# Editing a nanobody against a YdhG-like protein

The target is a YdhG-like domain-containing protein from unclassified Bacteroides.

Target sequence: MNDDPKVIEYINAAQSHQKEIMLTIRKMIFELVPDVGEAIKWGTPVYSRIKNICYMAAFKKHVTFAFYNGQMLKDPDGILEGTGKMMKHIKFKKIEDVDQEQIKKWILEGFYV

Starting nanobody, numbered sequentially like the target: EVQLVESGGGLVQPGGSLRLSCAASGFTLEDYHMSWVRQAPGKGLEWVSYISDTSYIINYADSVKGRFTISRDNSKNTLYLQMNSLRAEDTASYYCARIDEDTGVPSVWGQGTLVTVSS

In silico complex, binder last:
């Protein structure tokens, strides 16, 4: 596991519901992408292979999970948000908002497709 | 109109200290994650420090950890960077930035304040 202690510090400093969401996302990433790079970049956890693929950030009311090249992800139901160029994100207010089946598909698409 | 205005830069000797200020207008600074970013002459942008909207999450680049302290005063709507034990390699224009809560990246920038560390 190629974990970064600074990311652990970030997650542990978050509020408990945000921490639970971030730990769940992190677990999915490491399970699906065992050779993933993990670092703090621009103040938040960033996950990479060759280039930056996704990141997450804890805010007062939600956790943002974002894909740098998110426009290329399969999203027929329009769940991903973002009016910009390539980046797409999703916001989670509570752990029940994390649809693990869908999130795992996007993680695989972002890192391997 | 949303604005960030940095101040407090100047010429300082190695080992010296400066306190940078970033006055925010047009929004409530308390509601946003904020960062300090610097650009040395002829170099790219280097992230320096980050403070979350709750102030529970504070982190620093390795190059400044232990020497710089980010803080804010919500009653004055102002972000600060206390810089101690300054070194020549800290010479840069320093920018404060408001982090977009949807994307998690900087979207509003100040014009910067120059810090020169020279003997």
């Amino acid at each position: 596991m190629n974990d970064d202690p600074k990311v652990i510090e970030y997650i542990n400093a978050a509020q408990s519901h945000q921490k639970e969401i971030m730990l769940t996302i992190r677990k999915m990433i490491f399970e699906l992408v065992p050779d993933v790079g993990e670092a703090i970049k621009w103040g938040t956890p960033v996950y990479s292979r060759i280039k930056n693929i996704c990141y997450m950030a804890a805010f007062k009311k939600h956790v943002t999970f974002a894909f740098y090249n998110g426009q290329m992800l399969k999203d027929p139901d329009g769940i991903l948000e973002g009016t910009g160029k390539m980046m797409k994100h999703i916001k989670f207010k509570k752990i029940e908002d994390v649809d693990q089946e869908q999130i795992k598909k996007w993680i695989l698409e972002g890192f391997y497709v | 109109e949303v604005q960030l205005v940095e101040s407090g830069g100047g010429l300082v000797q190695p080992g010296g200290s400066l306190r940078l200020s970033c006055a925010a207008s047009g929004f409530t600074l308390e509601d946003y994650h904020m960062s300090w970013v610097r650009q040395a002459p002829g170099k790219g942008l280097e992230w320096v420090s980050y403070i979350s909207d709750t102030s529970y999450i504070i982190n620093y680049a390795d190059s400044v950890k232990g020497r710089f302290t980010i803080s804010r005063d919500n009653s004055k709507n102002t972000l600060y960077l206390q810089m101690n034990s300054l070194r020549a390699e800290d010479t840069a224009s320093y920018y404060c930035a408001r982090i977009d809560e949807d994307t998690g990246v900087p979207s509003v920038w100040g014009q910067g304040t120059l810090v020169t560390v020279s003997s």

Every structure and change in binding described here is computed, not measured.

## Trial 1: G104A

If G104A is made in the nanobody's CDR3, does predicted binding suffer?

Result: No, it improves. Glycine only grazes target Y55 and F59, whereas alanine rests against F59. The added methyl group probably gives that aromatic ring a nonpolar partner, although binder D102 loses a backbone hydrogen bond to target H89. This design becomes the baseline.

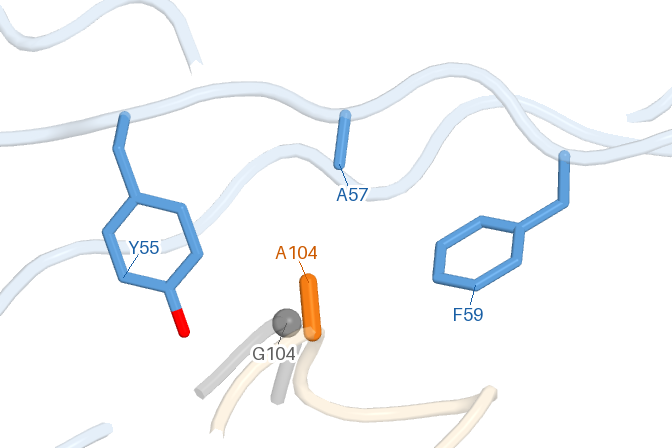
G104A near target Y55, A57 and F59, with the old side chain gray, the new one orange and target residues blue. Here and below, any dashes link polar atoms that lie close in one sampled model; the discussion ignores those that don't recur across predictions.

## Trial 2: T54I and Y56N

Do T54I and Y56N, together in CDR2, raise predicted binding?

Result: They do. Isoleucine keeps threonine's contact with target K60 and also reaches Q15. Tyrosine hardly meets target A13, while asparagine hydrogen-bonds to its backbone. Either gain could help, so neither edit takes the credit alone. Both join the baseline.

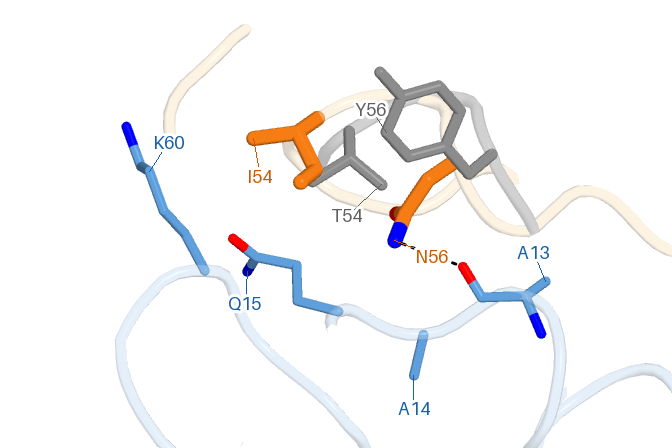
T54I and Y56N beside target A13, A14, Q15 and K60.

## Trial 3: N56V

Would passing over N56V mean missing a design expected to bind better?

Result: No, predicted binding declines. Valine lies against target A13, but its hydrocarbon side chain cannot reproduce asparagine's hydrogen bond to that backbone. The lost bond may be part of the cost. N56 stays.

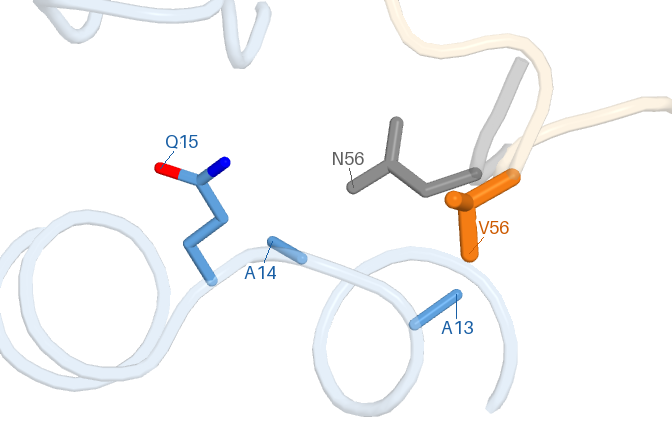
N56V near target A13, A14 and Q15.

## Trial 4: D53P

Does D53P, in CDR2, reduce the nanobody's modelled affinity?

Result: Yes, sharply. Aspartate contacts target F59 and K60 and hydrogen-bonds to the K60 backbone. With proline, the complex cannot be placed reliably, so its contacts are unknown. Removing a polar side chain and constraining the loop could both matter. D53 stays.

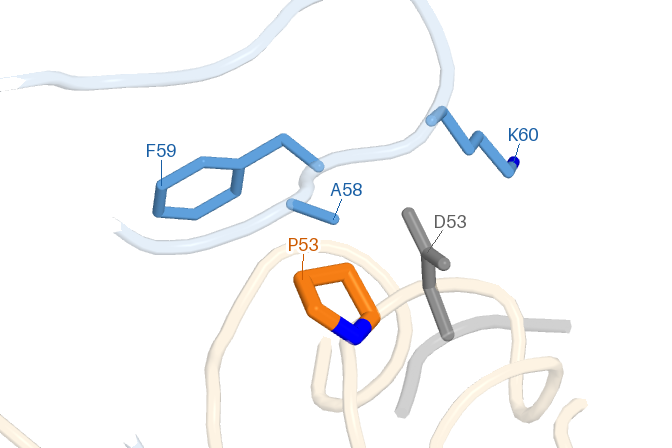
D53P with target A58, F59 and K60.

## Trial 5: E101T

If CDR3 receives E101T, is binding expected to suffer?

Result: No, it is predicted to improve. Both residues lean on target F59 and use their backbone to hydrogen-bond to target H62, so the contacts do not explain the gain. A compact, uncharged side chain may simply sit more comfortably beside the ring. T101 enters the baseline.

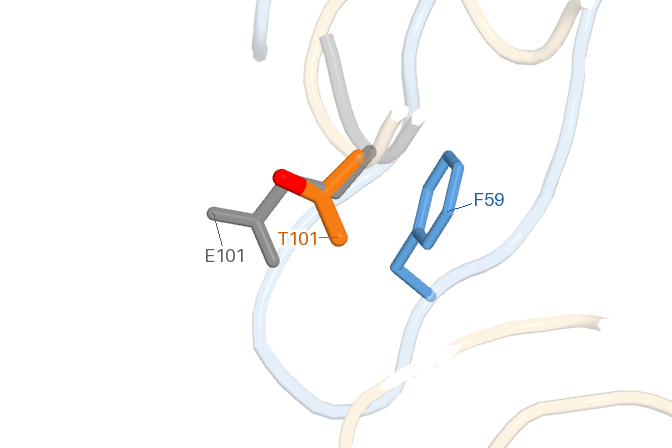
E101T next to target F59.

## Trial 6: P106M

Does P106M, in CDR3, raise computed binding?

Result: It doesn't; it lowers it. Methionine touches target W42 as proline does, but framework residues L45 and W109 lose their hold on that tryptophan. Binder D53 also leaves target F59, while binder Y50 gains target Y10. Proline's rigid ring may help organize the pocket around W42, and it is retained.

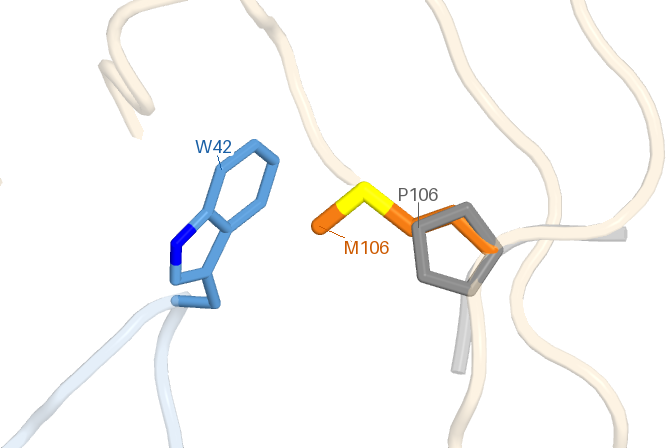
P106M beside target W42.

## Trial 7: T103R

Would leaving out the CDR3 edit T103R forfeit a predicted gain?

Result: No, modelled binding falls steeply. Arginine preserves the backbone hydrogen bond to target Y55 and adds contact with target M87, so no lost contact accounts for the drop. A long, charged side chain may be hard to accommodate beside methionine. T103 stays.

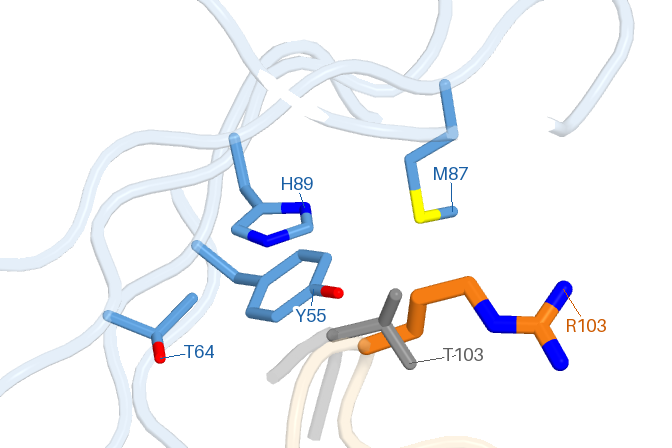
T103R among target Y55, T64, M87 and H89.

## Trial 8: P106K

Does P106K reduce predicted affinity for the target?

Result: Yes, by a wide margin. Lysine scarcely reaches target W42, which proline sits against, and binder W109 loses that contact too. Like methionine, lysine lacks proline's rigidity, and its charge may make it a still poorer fit for this nonpolar pocket. P106 stays.

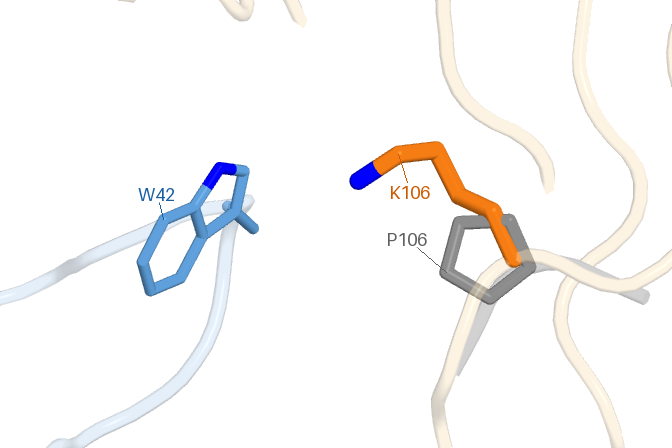
P106K near target W42.

## Trial 9: H33Q

With H33Q in CDR1, would modelled binding suffer?

Result: No, it holds about steady. Glutamine does both of histidine's jobs, hydrogen-bonding to the backbone of target A58 and lying against F59. An amide appears able to stand in for the ring, but without a clear gain the baseline keeps H33.

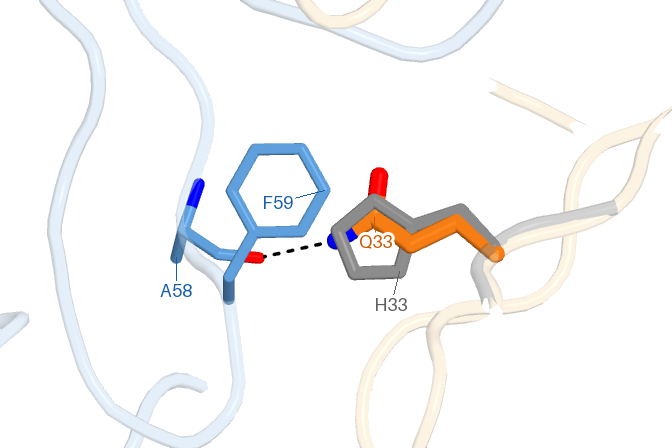
H33Q with target A58 and F59.

## Trial 10: D102L

Is D102L, in CDR3, expected to raise binding?

Result: No, it lowers predicted binding greatly. Leucine keeps the backbone hydrogen bond to target T64, but loses contact with H89 and replaces the salt bridge to K91 with simple packing. Although similar in size to aspartate, it cannot balance lysine's positive charge, which probably explains much of the loss. D102 stays.

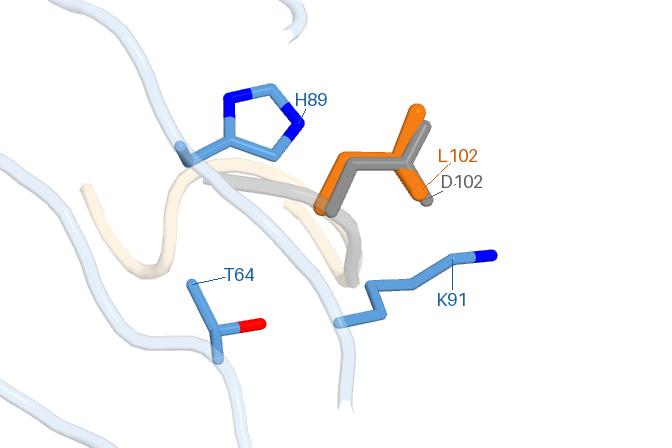
D102L near target T64, H89 and K91.

## Trial 11: T101E and A104P

Would skipping the CDR3 pair T101E and A104P mean missing a better predicted binder?

Result: No, computed binding declines. Glutamate still touches target F59 and forms a salt bridge with K91, but loses the backbone bond to H62. Proline trades alanine's contact with target F59 for Y55, Y68 and M87. Binder Y50 gains packing and a hydrogen bond with target Y10.

Meanwhile, binder D102 loses its bonds to target T64 and K91, and binder V105 leaves target M87. The new contacts apparently do not compensate. T101E reverses the gain of trial 5, so proline cannot be singled out for blame. Neither edit is kept.

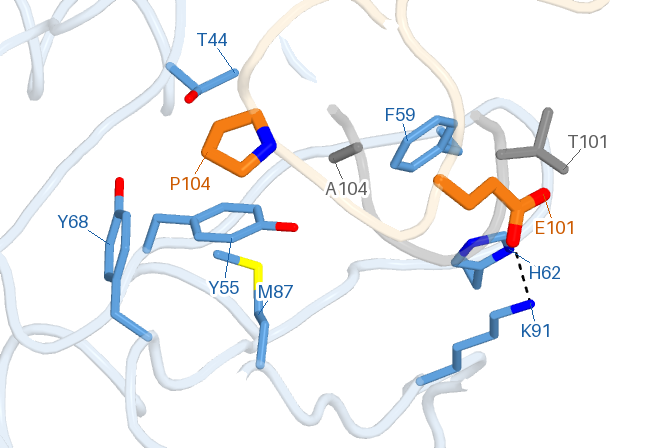
T101E and A104P among target Y55, F59, H62, Y68, M87 and K91.

## Trial 12: N56S

Does N56S reduce the nanobody's computed affinity?

Result: Yes, it decreases. Serine hydrogen-bonds to the backbone of target A13 just as asparagine does, so that bond alone cannot explain why asparagine outperforms both serine and valine. Its reach or its backbone preferences may suit this CDR2 turn. N56 stays.

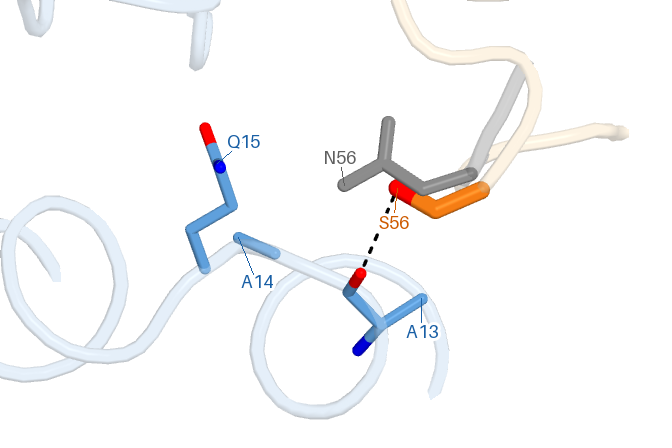
N56S near target A13, A14 and Q15.

## Trial 13: T101N and D102W

If T101N and D102W are made together, does predicted binding suffer?

Result: Yes, severely. Asparagine stays against target F59 but loses the backbone bond to H62. Tryptophan contacts target E81 and H89, giving up the T64 backbone bond and the K91 salt bridge. Binder A104 gains target Y55, while binder V105 loses target M87. The result echoes D102L, though the two edits' effects cannot be separated. Both are discarded.

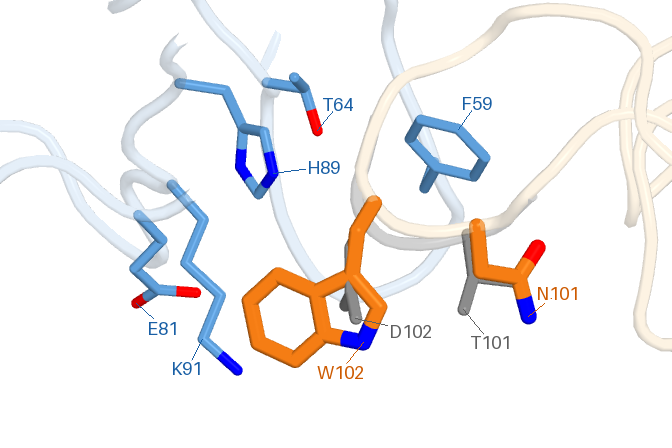
T101N and D102W with target F59, T64, E81, H89 and K91.

## Trial 14: H33N

Does H33N, in CDR1, raise modelled binding?

Result: It does. Asparagine retains histidine's hydrogen bond to the backbone of target A58 and its contact with F59. Nearby, binder Y50 now packs against target Y10 and hydrogen-bonds to it. Since the longer glutamine brings no gain, the shorter amide may let the surfaces settle together better. N33 joins the baseline.

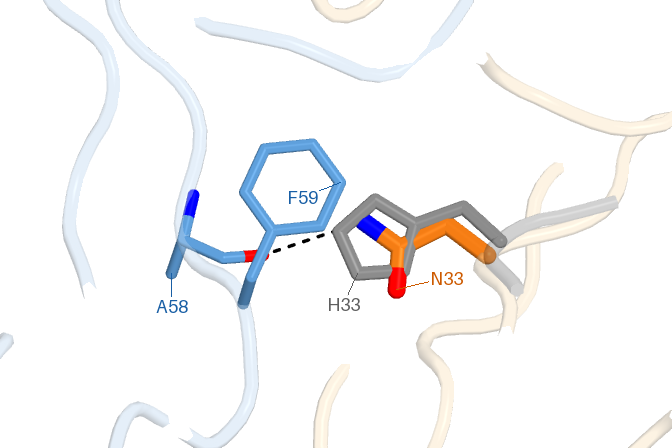
H33N with target A58 and F59.

## Trial 15: D100W

Would setting aside D100W, in CDR3, mean overlooking a predicted improvement?

Result: No, expected binding drops heavily. Aspartate and tryptophan each only brush target F59, and binder A104 even gains contact with target Y55. These contacts do not explain the loss; aspartate may instead support the loop's own shape. D100 stays.

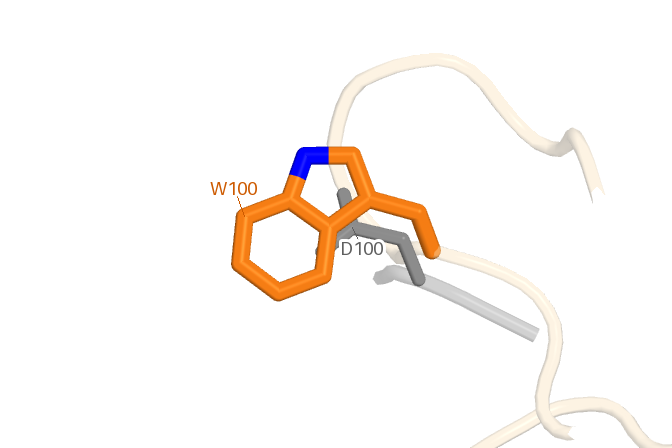
D100W, with no target residue close enough to be drawn.

## Trial 16: D100I

Does D100I reduce predicted affinity?

Result: Yes, substantially. Aspartate's faint contact with target F59 gives way to an equally faint one with Y55, which again explains little. Two quite different hydrophobic replacements fare badly, suggesting that the loop needs a small polar or acidic residue here. D100 stays.

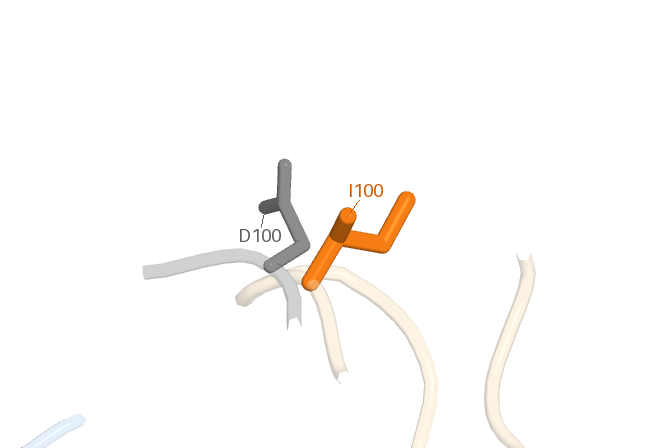
D100I, with no target residue within drawing distance.

## Trial 17: S35L

If S35L is made at the end of CDR1, is binding expected to suffer?

Result: No, the prediction is essentially unchanged. Serine barely reaches target W42, while leucine presses against it. Binder W47 also gains target I40 and K41, and binder I99 gains target F59. The extra packing brings no clear benefit, for reasons the contacts do not reveal, so S35 stays.

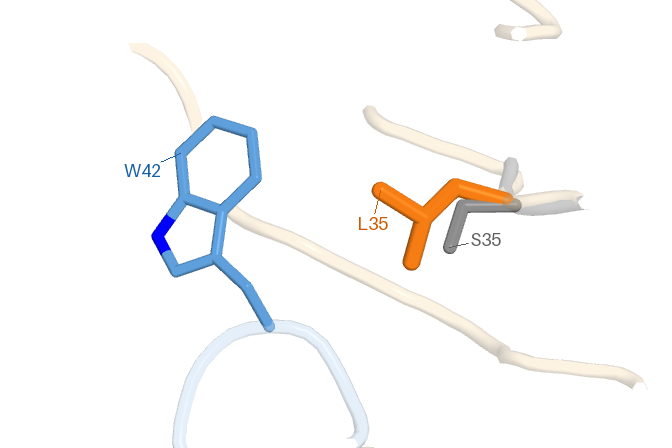
S35L beside target W42.

## Trial 18: T103N

Does T103N raise computed binding?

Result: It doesn't; it lowers it. The backbone hydrogen bond to target Y55 survives, leaving no obvious explanation in the contacts. Since arginine also does worse with that bond intact, threonine's small, branched side chain may help set the loop's shape. T103 stays.

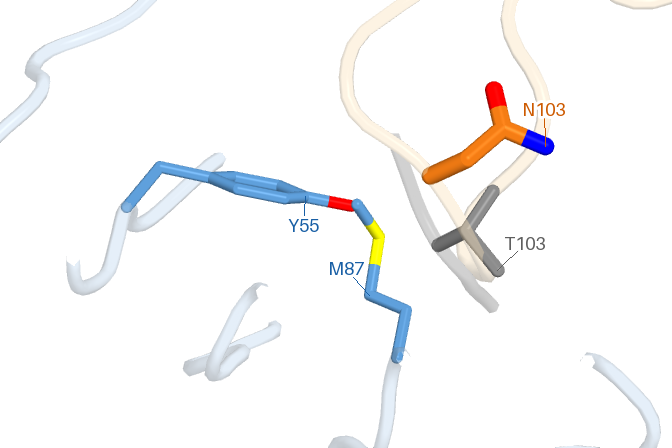
T103N near target Y55 and M87, with the old binder laid onto the new pose.

## What this target wants from a binder

The best design is the baseline from trial 14, carrying H33N, T54I, Y56N, E101T and G104A. It is predicted to bind far better than the starting nanobody, with a confidently modelled interface.

Final sequence: EVQLVESGGGLVQPGGSLRLSCAASGFTLEDYNMSWVRQAPGKGLEWVSYISDISNIINYADSVKGRFTISRDNSKNTLYLQMNSLRAEDTASYYCARIDTDTAVPSVWGQGTLVTVSS

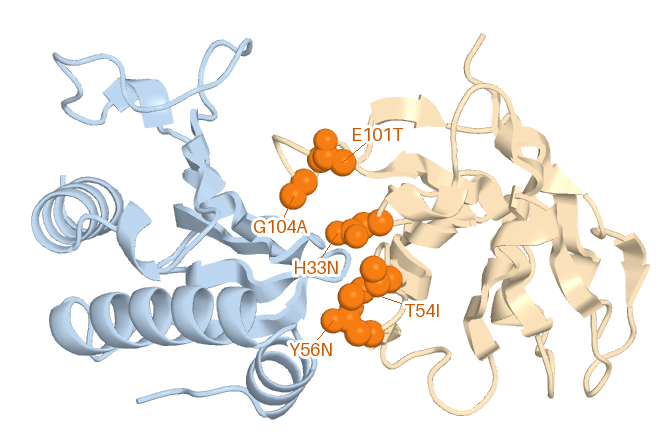
The whole final complex, with the target pale blue, the binder pale orange and side chains that differ from the start as orange spheres.

The predictions favor compact side chains around target F59: binder N33, T101 and A104, with N33 also bonding to the backbone of target A58. Target W42 sits among nonpolar binder residues V37, L45, W47, P106 and W109. Proline is preferred at 106 over methionine or lysine, and leucine at 35 adds no clear benefit.

In CDR2, the favored combination is D53, bonded to the backbone of target K60, hydrophobic I54 against target Q15 and K60, and N56, bonded to the backbone of target A13. Binder Y50 and I57 meet target Y10, and binder N59 bonds to target G43, though these three positions are untested.

In CDR3, the predictions favor aspartate at 102, paired with target K91, while the backbone of binder residues 101 to 103 bonds to target H62, T64 and Y55. Binder D31 and D62, also untested, form further salt bridges with target K60 and K6.

The predictions argue against proline at 53, valine or serine at 56, hydrophobic replacements for D100 or D102, and arginine or asparagine at 103. More contact is not reliably better here, and a residue that hardly touches the target, such as binder D100, can still be costly to replace.